Student: The target is the Cys-tRNA(Pro)/Cys-tRNA(Cys) deacylase of Bifidobacterium mongoliense.

Target sequence: MVYNRGMSKRKHHEPKTASTPATSQLTAAGIDFQVLEYEHDPDHMDQGYGIEAAARLGIDPKHVYKTLMADLGHERVIAVVPVDGHLDLKALAASVGAKKAVMADPATAQRESGYVLGGISPFGQRTRHRIVLDAGALDADRIVVSGGKRGFDVSLKPQDLIAVLDAVTAPLSTW

Starting minibinder: EVKYIYHDPDVNAALVEEDGKRYVAYVDEYDDYQVVPVDIPDPDAEPAFFREDGKLYLKVGDDLQEITAQ

Here is the predicted structure of the unmutated complex.
Amino acid sequence: MVYNRGMSKRKHHEPKTASTPATSQLTAAGIDFQVLEYEHDPDHMDQGYGIEAAARLGIDPKHVYKTLMADLGHERVIAVVPVDGHLDLKALAASVGAKKAVMADPATAQRESGYVLGGISPFGQRTRHRIVLDAGALDADRIVVSGGKRGFDVSLKPQDLIAVLDAVTAPLSTW
Amino acid sequence: EVKYIYHDPDVNAALVEEDGKRYVAYVDEYDDYQVVPVDIPDPDAEPAFFREDGKLYLKVGDDLQEITAQ
Repeated sequence: MVYNRGMSKRKHHEPKTASTPATSQLTAAGIDFQVLEYEHDPDHMDQGYGIEAAARLGIDPKHVYKTLMADLGHERVIAVVPVDGHLDLKALAASVGAKKAVMADPATAQRESGYVLGGISPFGQRTRHRIVLDAGALDADRIVVSGGKRGFDVSLKPQDLIAVLDAVTAPLSTW
Repeated sequence: EVKYIYHDPDVNAALVEEDGKRYVAYVDEYDDYQVVPVDIPDPDAEPAFFREDGKLYLKVGDDLQEITAQ
């Protein structure tokens, strides 16, 4: 057996270089995702990071999703909901069989996710968390979530998010 | 990198430093995370957060400011 072409002809064919833990997880899983970047303006935030992302990217806000952390007392969980909606904490608690959920404080959310606020991705989190995706995501071909830093998002099929993260789906949003 | 200067889990707010600038990170009335810039007139004074009438305030020494998005 002779590899007469393998060594010299094999170009440096690496997968897409990971720029965050989130894109590393997606690349390792073989997921088809698009990186969407925009210049973030920290001095002008009218309705928060997710609405800024939608406006800057020219995407309907119903297709852009924010990643929030909730505290169940004995466990913290991740909710992925549309940026133009509000998280229903009672629905979230019910979806995971808990009595009550409250928002995790900002320091805990950053420490356990390994990301900064405004750039929390459901992918590549420092600590494993159960993930609940708003069921409305399944009505879209693709959704946009943070890629792990501000101004850096990823677009992917919601079914791929569910498969990679072993996510539960439930109606989590109010408007 | 983000450095936490002071955090108050009872109020869901933290004073953070990022790239030499100071911000308040907090949970707003819609259960969303917000990060807003703040000016800290006395860096040696001990900060405190509190909520009153549903609004978030940061006190540093004698300086009191309401924390709102934008």

All structures and outcomes here are computed predictions, untested by experiment.

The first mutant puts leucine in place of the binder's Tyr26, which grazes target Pro106, and lysine in place of Asp31, which rests against target Leu89 and Met103. Is it a predicted upgrade?

Tutor: No, a downgrade, so the starting design remains our reference, the best so far. Both new residues keep the old contacts, but binder Val35 loses target Tyr49. The charge reversal may be unwelcome, though either mutation could be responsible.

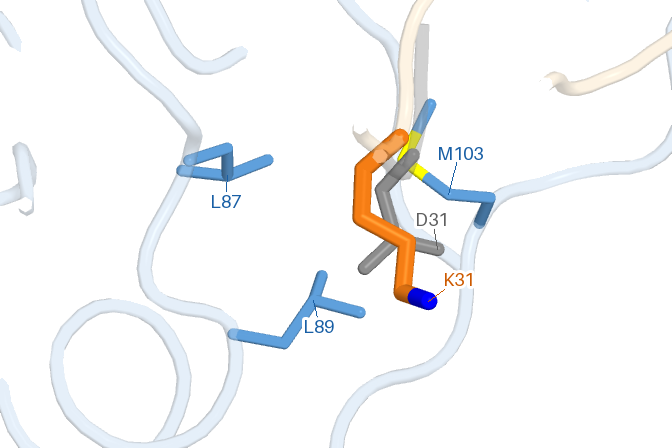
Lysine (orange) in place of binder Asp31 (gray), with target Leu87, Leu89 and Met103 (blue). Here and below, any dashes link polar atoms that lie close in one sampled model; only those that persist from model to model count as bonds in the text.

Student: Next is glutamine in place of Ala25, which touches target Pro106, and asparagine in place of Asp31, against target Leu89 and Met103. Quick sanity check: gain, loss, or wash?

Tutor: A predicted gain, and both mutations enter the reference. Gln25 keeps target Pro106, reaches Leu117 and hydrogen-bonds to Gln110. Asn31 keeps its neighbours and bonds to the backbone of target Leu87. Binder Tyr33 also settles against target Ala104, while binder Asp32 fits less snugly against target Lys66. The two amides, which can donate hydrogen bonds as well as accept them, probably help.

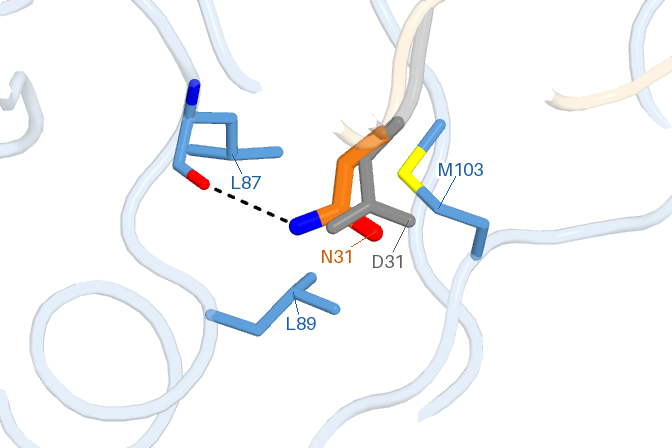
Asparagine in place of binder Asp31, with target Leu87, Leu89 and Met103.

Student: Binder Glu18 forms a salt bridge with target Arg150, and binder Tyr30 leans on target His86. With alanine in place of Glu18 and leucine in place of Tyr30, does the binder hold on any differently?

Tutor: Yes, its predicted hold is far worse, and no reliable binding position emerges. Removing a charge pair and an aromatic ring together may cost too much.

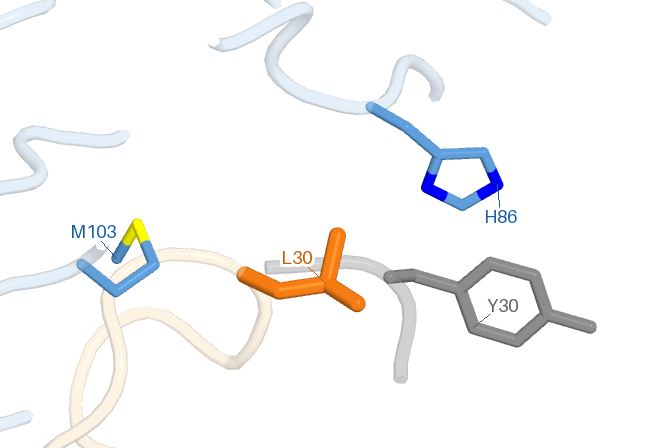
Leucine in place of binder Tyr30, overlaid on the reference pose near target His86 and Met103.

Student: Take tyrosine in place of Asn12, which contacts target Asp105, and glycine in place of Tyr23, which brushes target Pro42 and Asp43. An upgrade?

Tutor: No, a large predicted downgrade, with no trustworthy pose to inspect. Tyrosine might crowd the interface, or flexible glycine might destabilize the binder's third strand.

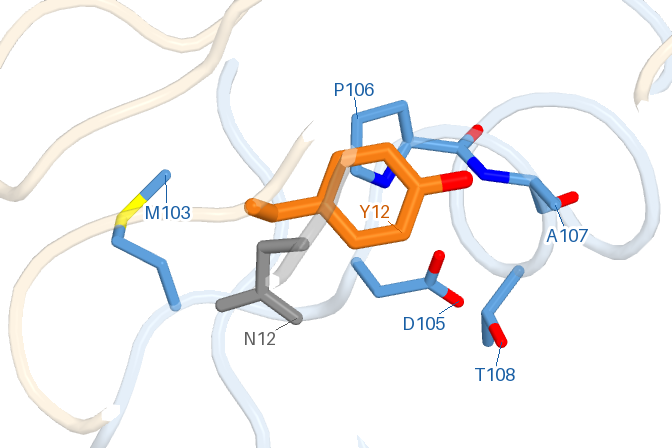
Tyrosine in place of binder Asn12, overlaid on the reference pose near target Met103, Asp105 and Pro106.

Student: Now alanine in place of Glu18, the partner of target Arg150, comes with alanine in place of Tyr26, at the edge of target Pro106. Gain, loss, or wash?

Tutor: A heavy loss in the prediction. Ala18 has no lasting target contact, while Ala26 still grazes Pro106. The missing salt bridge is a likely cause, since both mutants lacking it fare badly, but the ring at binder position 26 may matter too.

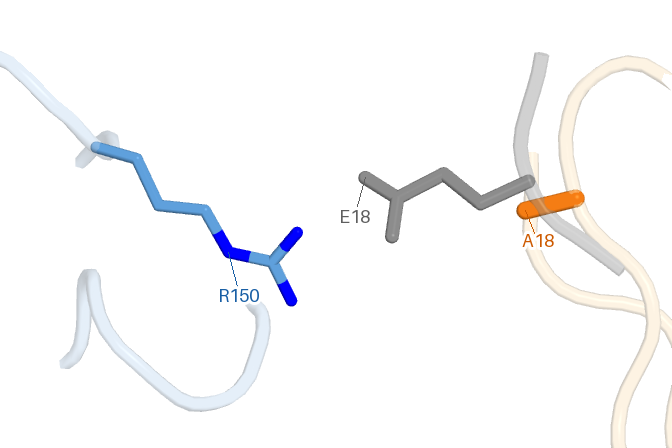
Alanine in place of binder Glu18, with target Arg150.

Student: Binder Val27 sits against target Met103 and Pro106. Binder Tyr33 nestles among target Leu68, Met103, Ala104, Pro106, Ala109 and Leu117, and hydrogen-bonds to the backbone of Met69 and Ala104. Does the hold change with arginine in place of Val27 and phenylalanine in place of Tyr33?

Tutor: Yes, it is predicted to weaken sharply, and the binder cannot be placed with confidence. Phenylalanine lacks tyrosine's hydrogen-bonding hydroxyl, and arginine brings a long, charged chain to a greasy patch. Either could explain it.

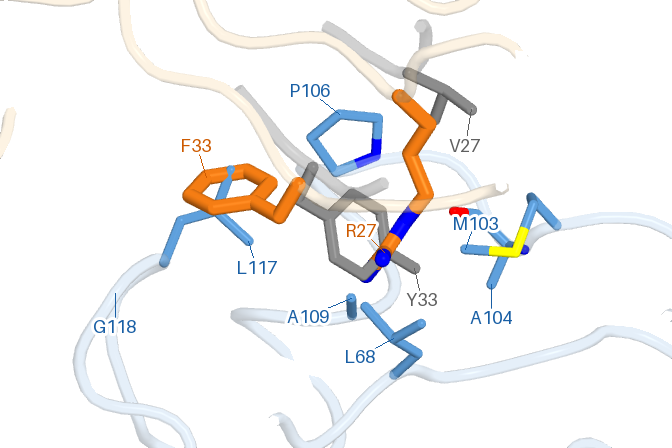
Phenylalanine in place of binder Tyr33 and arginine in place of Val27, overlaid on the reference pose near target Leu68, Met103 and Pro106.

Student: What about isoleucine in place of Val2, which touches target Val116, and arginine in place of Lys21, which forms a salt bridge with target Asp43? Is that an upgrade?

Tutor: Yes, a predicted upgrade, and the new reference. Both residues keep their partners. Binder His7 now lies against target Asp105, while binder Tyr33 eases off target Ala104. Isoleucine may fill its hydrophobic contact better, or arginine may pair better with the carboxylate, but the contacts don't settle it.

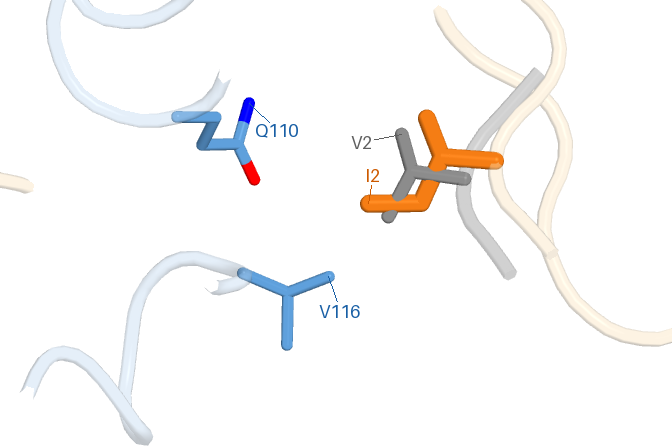
Isoleucine in place of binder Val2, with target Gln110 and Val116.

Student: Suppose valine returns in place of Ile2, beside target Val116, with alanine in place of Val35, which contacts target Tyr49 and Leu117. Gain, loss, or wash?

Tutor: A computed loss. Val2 still meets Val116, and binder Gln25 picks up target Pro106, but Ala35 reaches only Tyr49. Both mutations trim hydrophobic side chains, so less surface is probably buried.

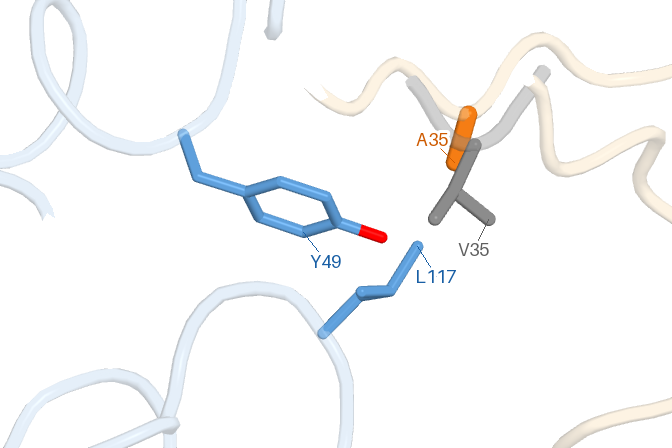
Alanine in place of binder Val35, with target Tyr49 and Leu117.

Student: Binder Arg21 pairs with target Asp43, and binder Tyr33 fills the pocket around target Leu68 and Pro106. If we swap in glutamate in place of Arg21 and asparagine in place of Tyr33, does the grip differ?

Tutor: Yes, the expected grip is much poorer, with no dependable pose. Glutamate would likely repel Asp43, and asparagine seems too short and polar to replace the ring.

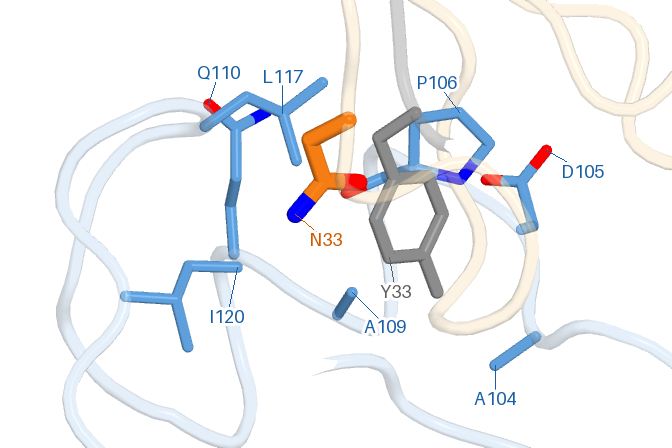
Asparagine in place of binder Tyr33, overlaid on the reference pose near target Ala104, Pro106 and Leu117.

Student: Binder His7 touches target Asp105 and Ala107, hydrogen-bonding to the former. Is valine in place of His7 an upgrade, together with tryptophan in place of Val27, against target Met103 and Pro106?

Tutor: No, a steep predicted downgrade, leaving the binder's placement uncertain. Valine's side chain cannot make histidine's hydrogen bond, and tryptophan may be too bulky for its spot.

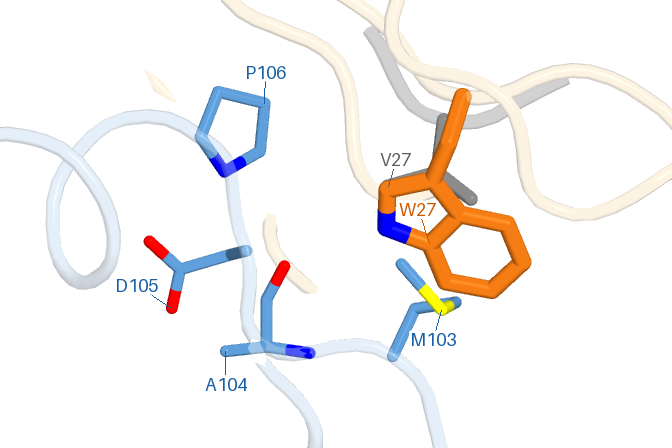
Tryptophan in place of binder Val27, with target Met103 through Pro106.

Student: Binder Tyr4 rests on target Ala107 and hydrogen-bonds to Gln110. Quick check on methionine in place of Tyr4, plus leucine in place of the pocket-filling Tyr33: gain, loss, or wash?

Tutor: A large computed loss, without a convincing complex. Both replacements are hydrophobic, but each gives up a ring and a hydroxyl, suggesting that greasiness alone is insufficient at one or both sites.

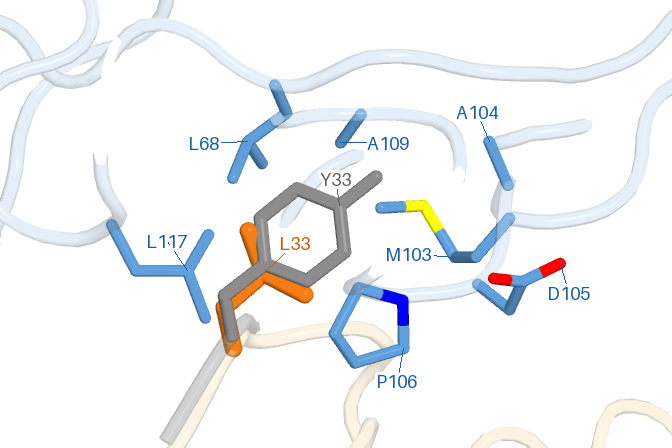
Leucine in place of binder Tyr33, with target Leu68, Met103, Pro106 and Leu117.

Student: Here tryptophan in place of Val27, by target Met103 and Pro106, joins lysine in place of Pro9, which skims target Asp105. Does the binder hold on differently?

Tutor: Yes, its modelled hold is far weaker. Lys9 finds no stable partner. Trp27 contacts target Met103 and Ala104 but leaves Pro106. Binder Tyr33 also loses Pro106, and binder His7 loses target Ala107. Binder Asn12 gains a bond to the Met103 backbone and binder Gln25 meets Pro106, yet these don't compensate. The big ring plausibly pushes its neighbours out of place.

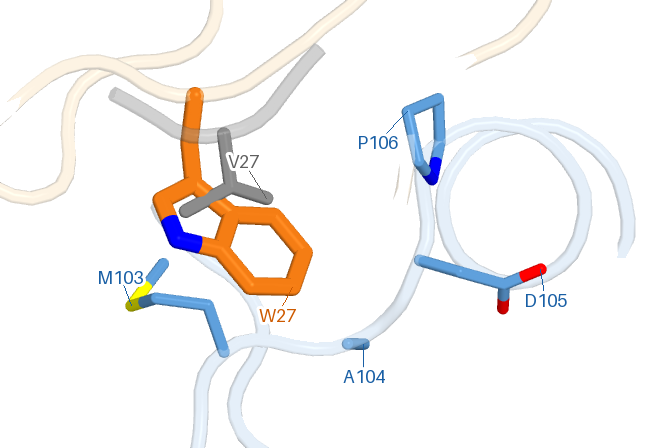
Tryptophan in place of binder Val27, with target Met103, Ala104 and Pro106.

Student: Consider arginine in place of Tyr26, in faint contact with target Pro106, and methionine in place of Tyr33, in its pocket. An upgrade?

Tutor: No, a major predicted downgrade, with no pose firm enough to read. Methionine probably cannot reproduce tyrosine's flat shape and bonds to the target backbone. Every Tyr33 replacement so far fares this way, although each has a companion mutation.

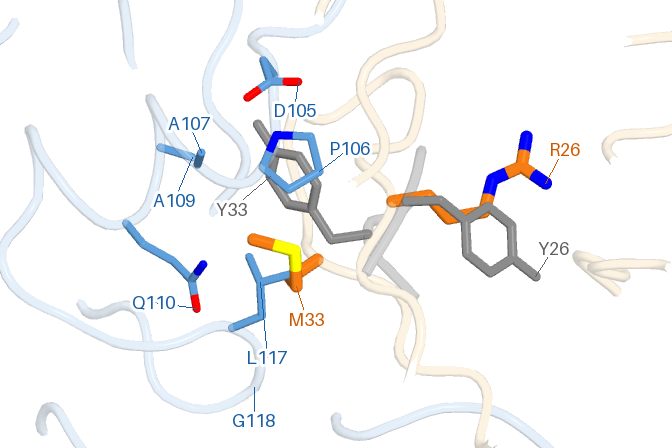
Methionine in place of binder Tyr33 and arginine in place of Tyr26, overlaid on the reference pose near target Pro106, Ala109 and Leu117.

Student: How about lysine in place of Asn12, which lies against target Asp105, and tryptophan in place of Tyr26, which grazes target Pro106? Gain, loss, or wash?

Tutor: A predicted gain, so both join the reference. Lys12 keeps Asp105 and hydrogen-bonds to the backbone of target Met103, while Trp26 still only skims Pro106. Lysine's reach and positive charge may suit this spot beside an acid, though tryptophan could contribute by supporting its own strand.

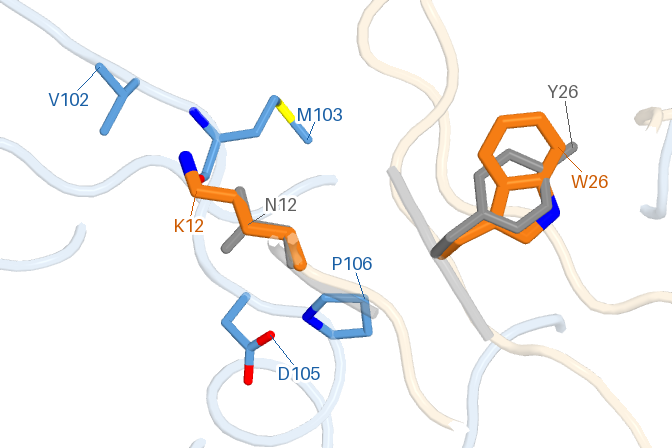
Lysine in place of binder Asn12 and tryptophan in place of Tyr26, with target Val102, Met103, Asp105 and Pro106.

Student: Binder Pro9 brushes target Asp105, and binder Asn31 touches target Leu89 and Met103 while bonding to the Leu87 backbone. Does the hold change with threonine in place of Pro9 and isoleucine in place of Asn31?

Tutor: Yes, the predicted hold drops greatly and the binder shifts. Thr9 only grazes target Asp46, and Ile31 target Leu68. Binder His7 comes away from target Asp105 and Ala107, and binder Val35 from target Tyr49. A branched, nonpolar residue at position 31 may upset how the binder sits, though losing proline could also loosen its loop.

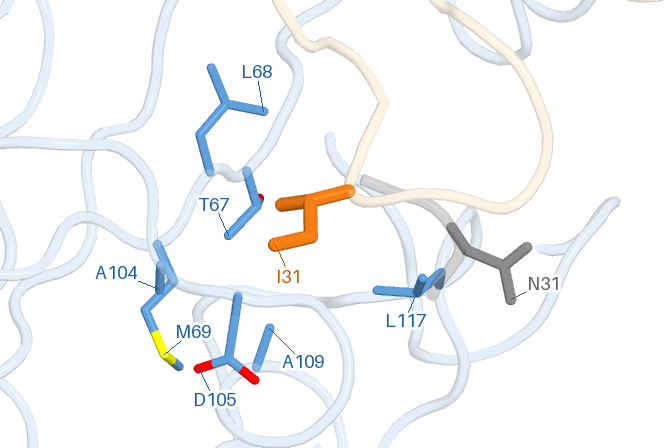
Isoleucine in place of binder Asn31, with the reference overlaid on the new pose near target Leu68, Met69 and Ala104.

Student: Binder His7 bonds to target Asp105 and touches Ala107, while binder Gln34 just reaches target Gly48 and Leu117. Is phenylalanine in place of His7, with serine in place of Gln34, an upgrade?

Tutor: No, a predicted downgrade. Phe7 keeps both neighbours without the hydrogen bond, and Ser34 has no persistent contact. Binder Val27 loses target Pro106, although binder Gln25 gains it and binder Gln70 meets target Gln47. Histidine's polar nitrogens may offer something a plain ring cannot.

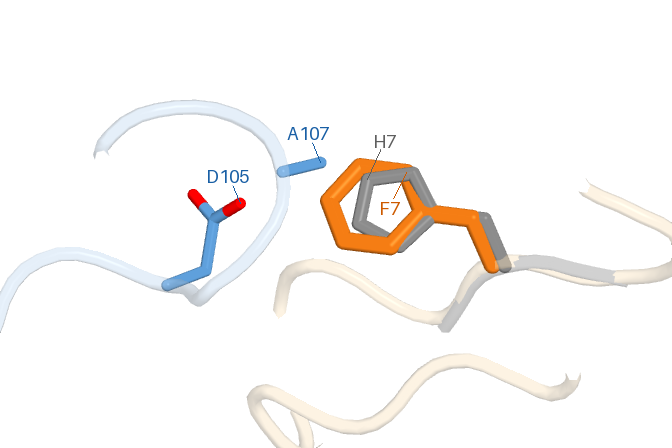
Phenylalanine in place of binder His7, with target Asp105 and Ala107.

Student: Now serine in place of Asp32, which forms a salt bridge with target Lys66, and threonine in place of binder Ala69, which has no regular target contact. Gain, loss, or wash?

Tutor: A predicted wash, so the reference stays. Ser32 lightly touches target Lys66 and Leu68, and Thr69 brushes target Asp46 and Gln47. This salt bridge seems dispensable, unless the faint new contacts offset its loss.

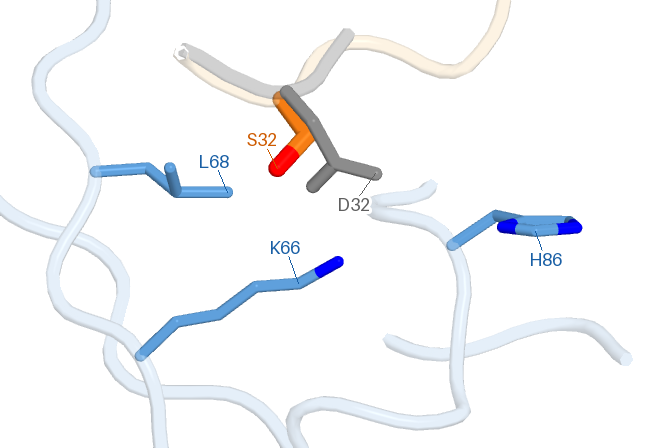
Serine in place of binder Asp32, with target Lys66, Leu68 and His86.

Student: With tyrosine in place of Ala13, which skims target Asp105, and asparagine in place of Tyr30, which leans on target His86, does the binder hold on any differently?

Tutor: Yes, it is predicted to hold far less well. Tyr13 makes no consistent contact, while Asn30 keeps His86. Binder Glu18, Arg21 and Asp32 gain contacts with target Val116, Pro42 and His86 respectively, but binder His7 loses target Asp105 and Ala107, hydrogen bond included. The added bulk at position 13 may be displacing it.

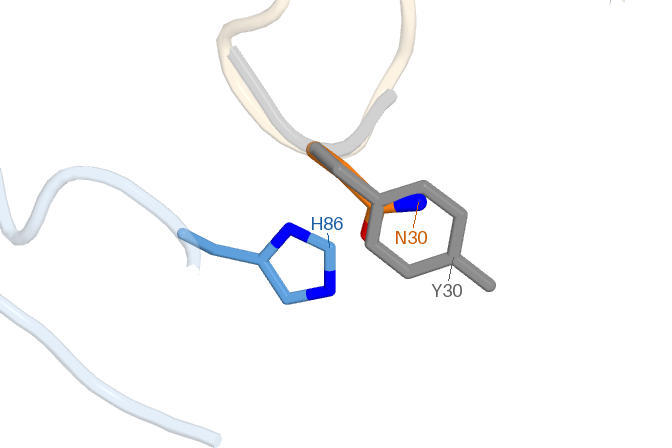
Asparagine in place of binder Tyr30, with target His86.

Student: Which design comes out best overall?

Tutor: The current reference, which is predicted to be far better than the start and has a confidently modelled interface. It carries isoleucine in place of Val2, lysine in place of Asn12, arginine in place of Lys21, glutamine in place of Ala25, tryptophan in place of Tyr26 and asparagine in place of Asp31.

Final sequence: EIKYIYHDPDVKAALVEEDGRRYVQWVDEYNDYQVVPVDIPDPDAEPAFFREDGKLYLKVGDDLQEITAQ

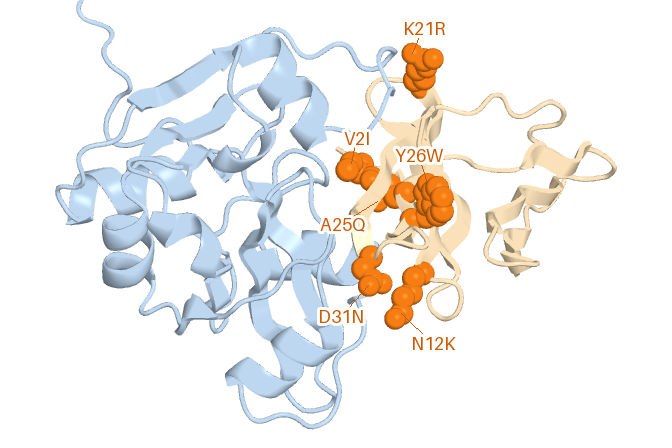
The final complex, with the target pale blue, the binder pale orange and side chains that differ from the start as orange spheres.

Student: So what does this target want from a binder?

Tutor: The mutations come in pairs, so individual roles are inferred. The predictions favor tyrosine at binder position 33, filling the hydrophobic pocket and bonding to the target backbone. Around it they favor modest hydrophobic side chains: Val27 on target Met103 and Pro106, Val35 on target Tyr49 and Leu117, and Ile2 on target Val116.

They also favor hydrogen bonds from binder Tyr4 and Gln25 to target Gln110, from binder His7 to target Asp105, and from binder Lys12 and Asn31 to the target backbone. The preferred charges are an acid at position 18, facing target Arg150, and a base at 21, facing target Asp43, while the acid at 32 looks optional. Aromatic residues appear worth keeping at 26 and 30.

On the binder, the predictions argue against replacing Tyr33, putting bulk at 13 or 27, shrinking Val35, or trading the hydrogen-bonding side chains at 7 and 31 for purely hydrophobic ones.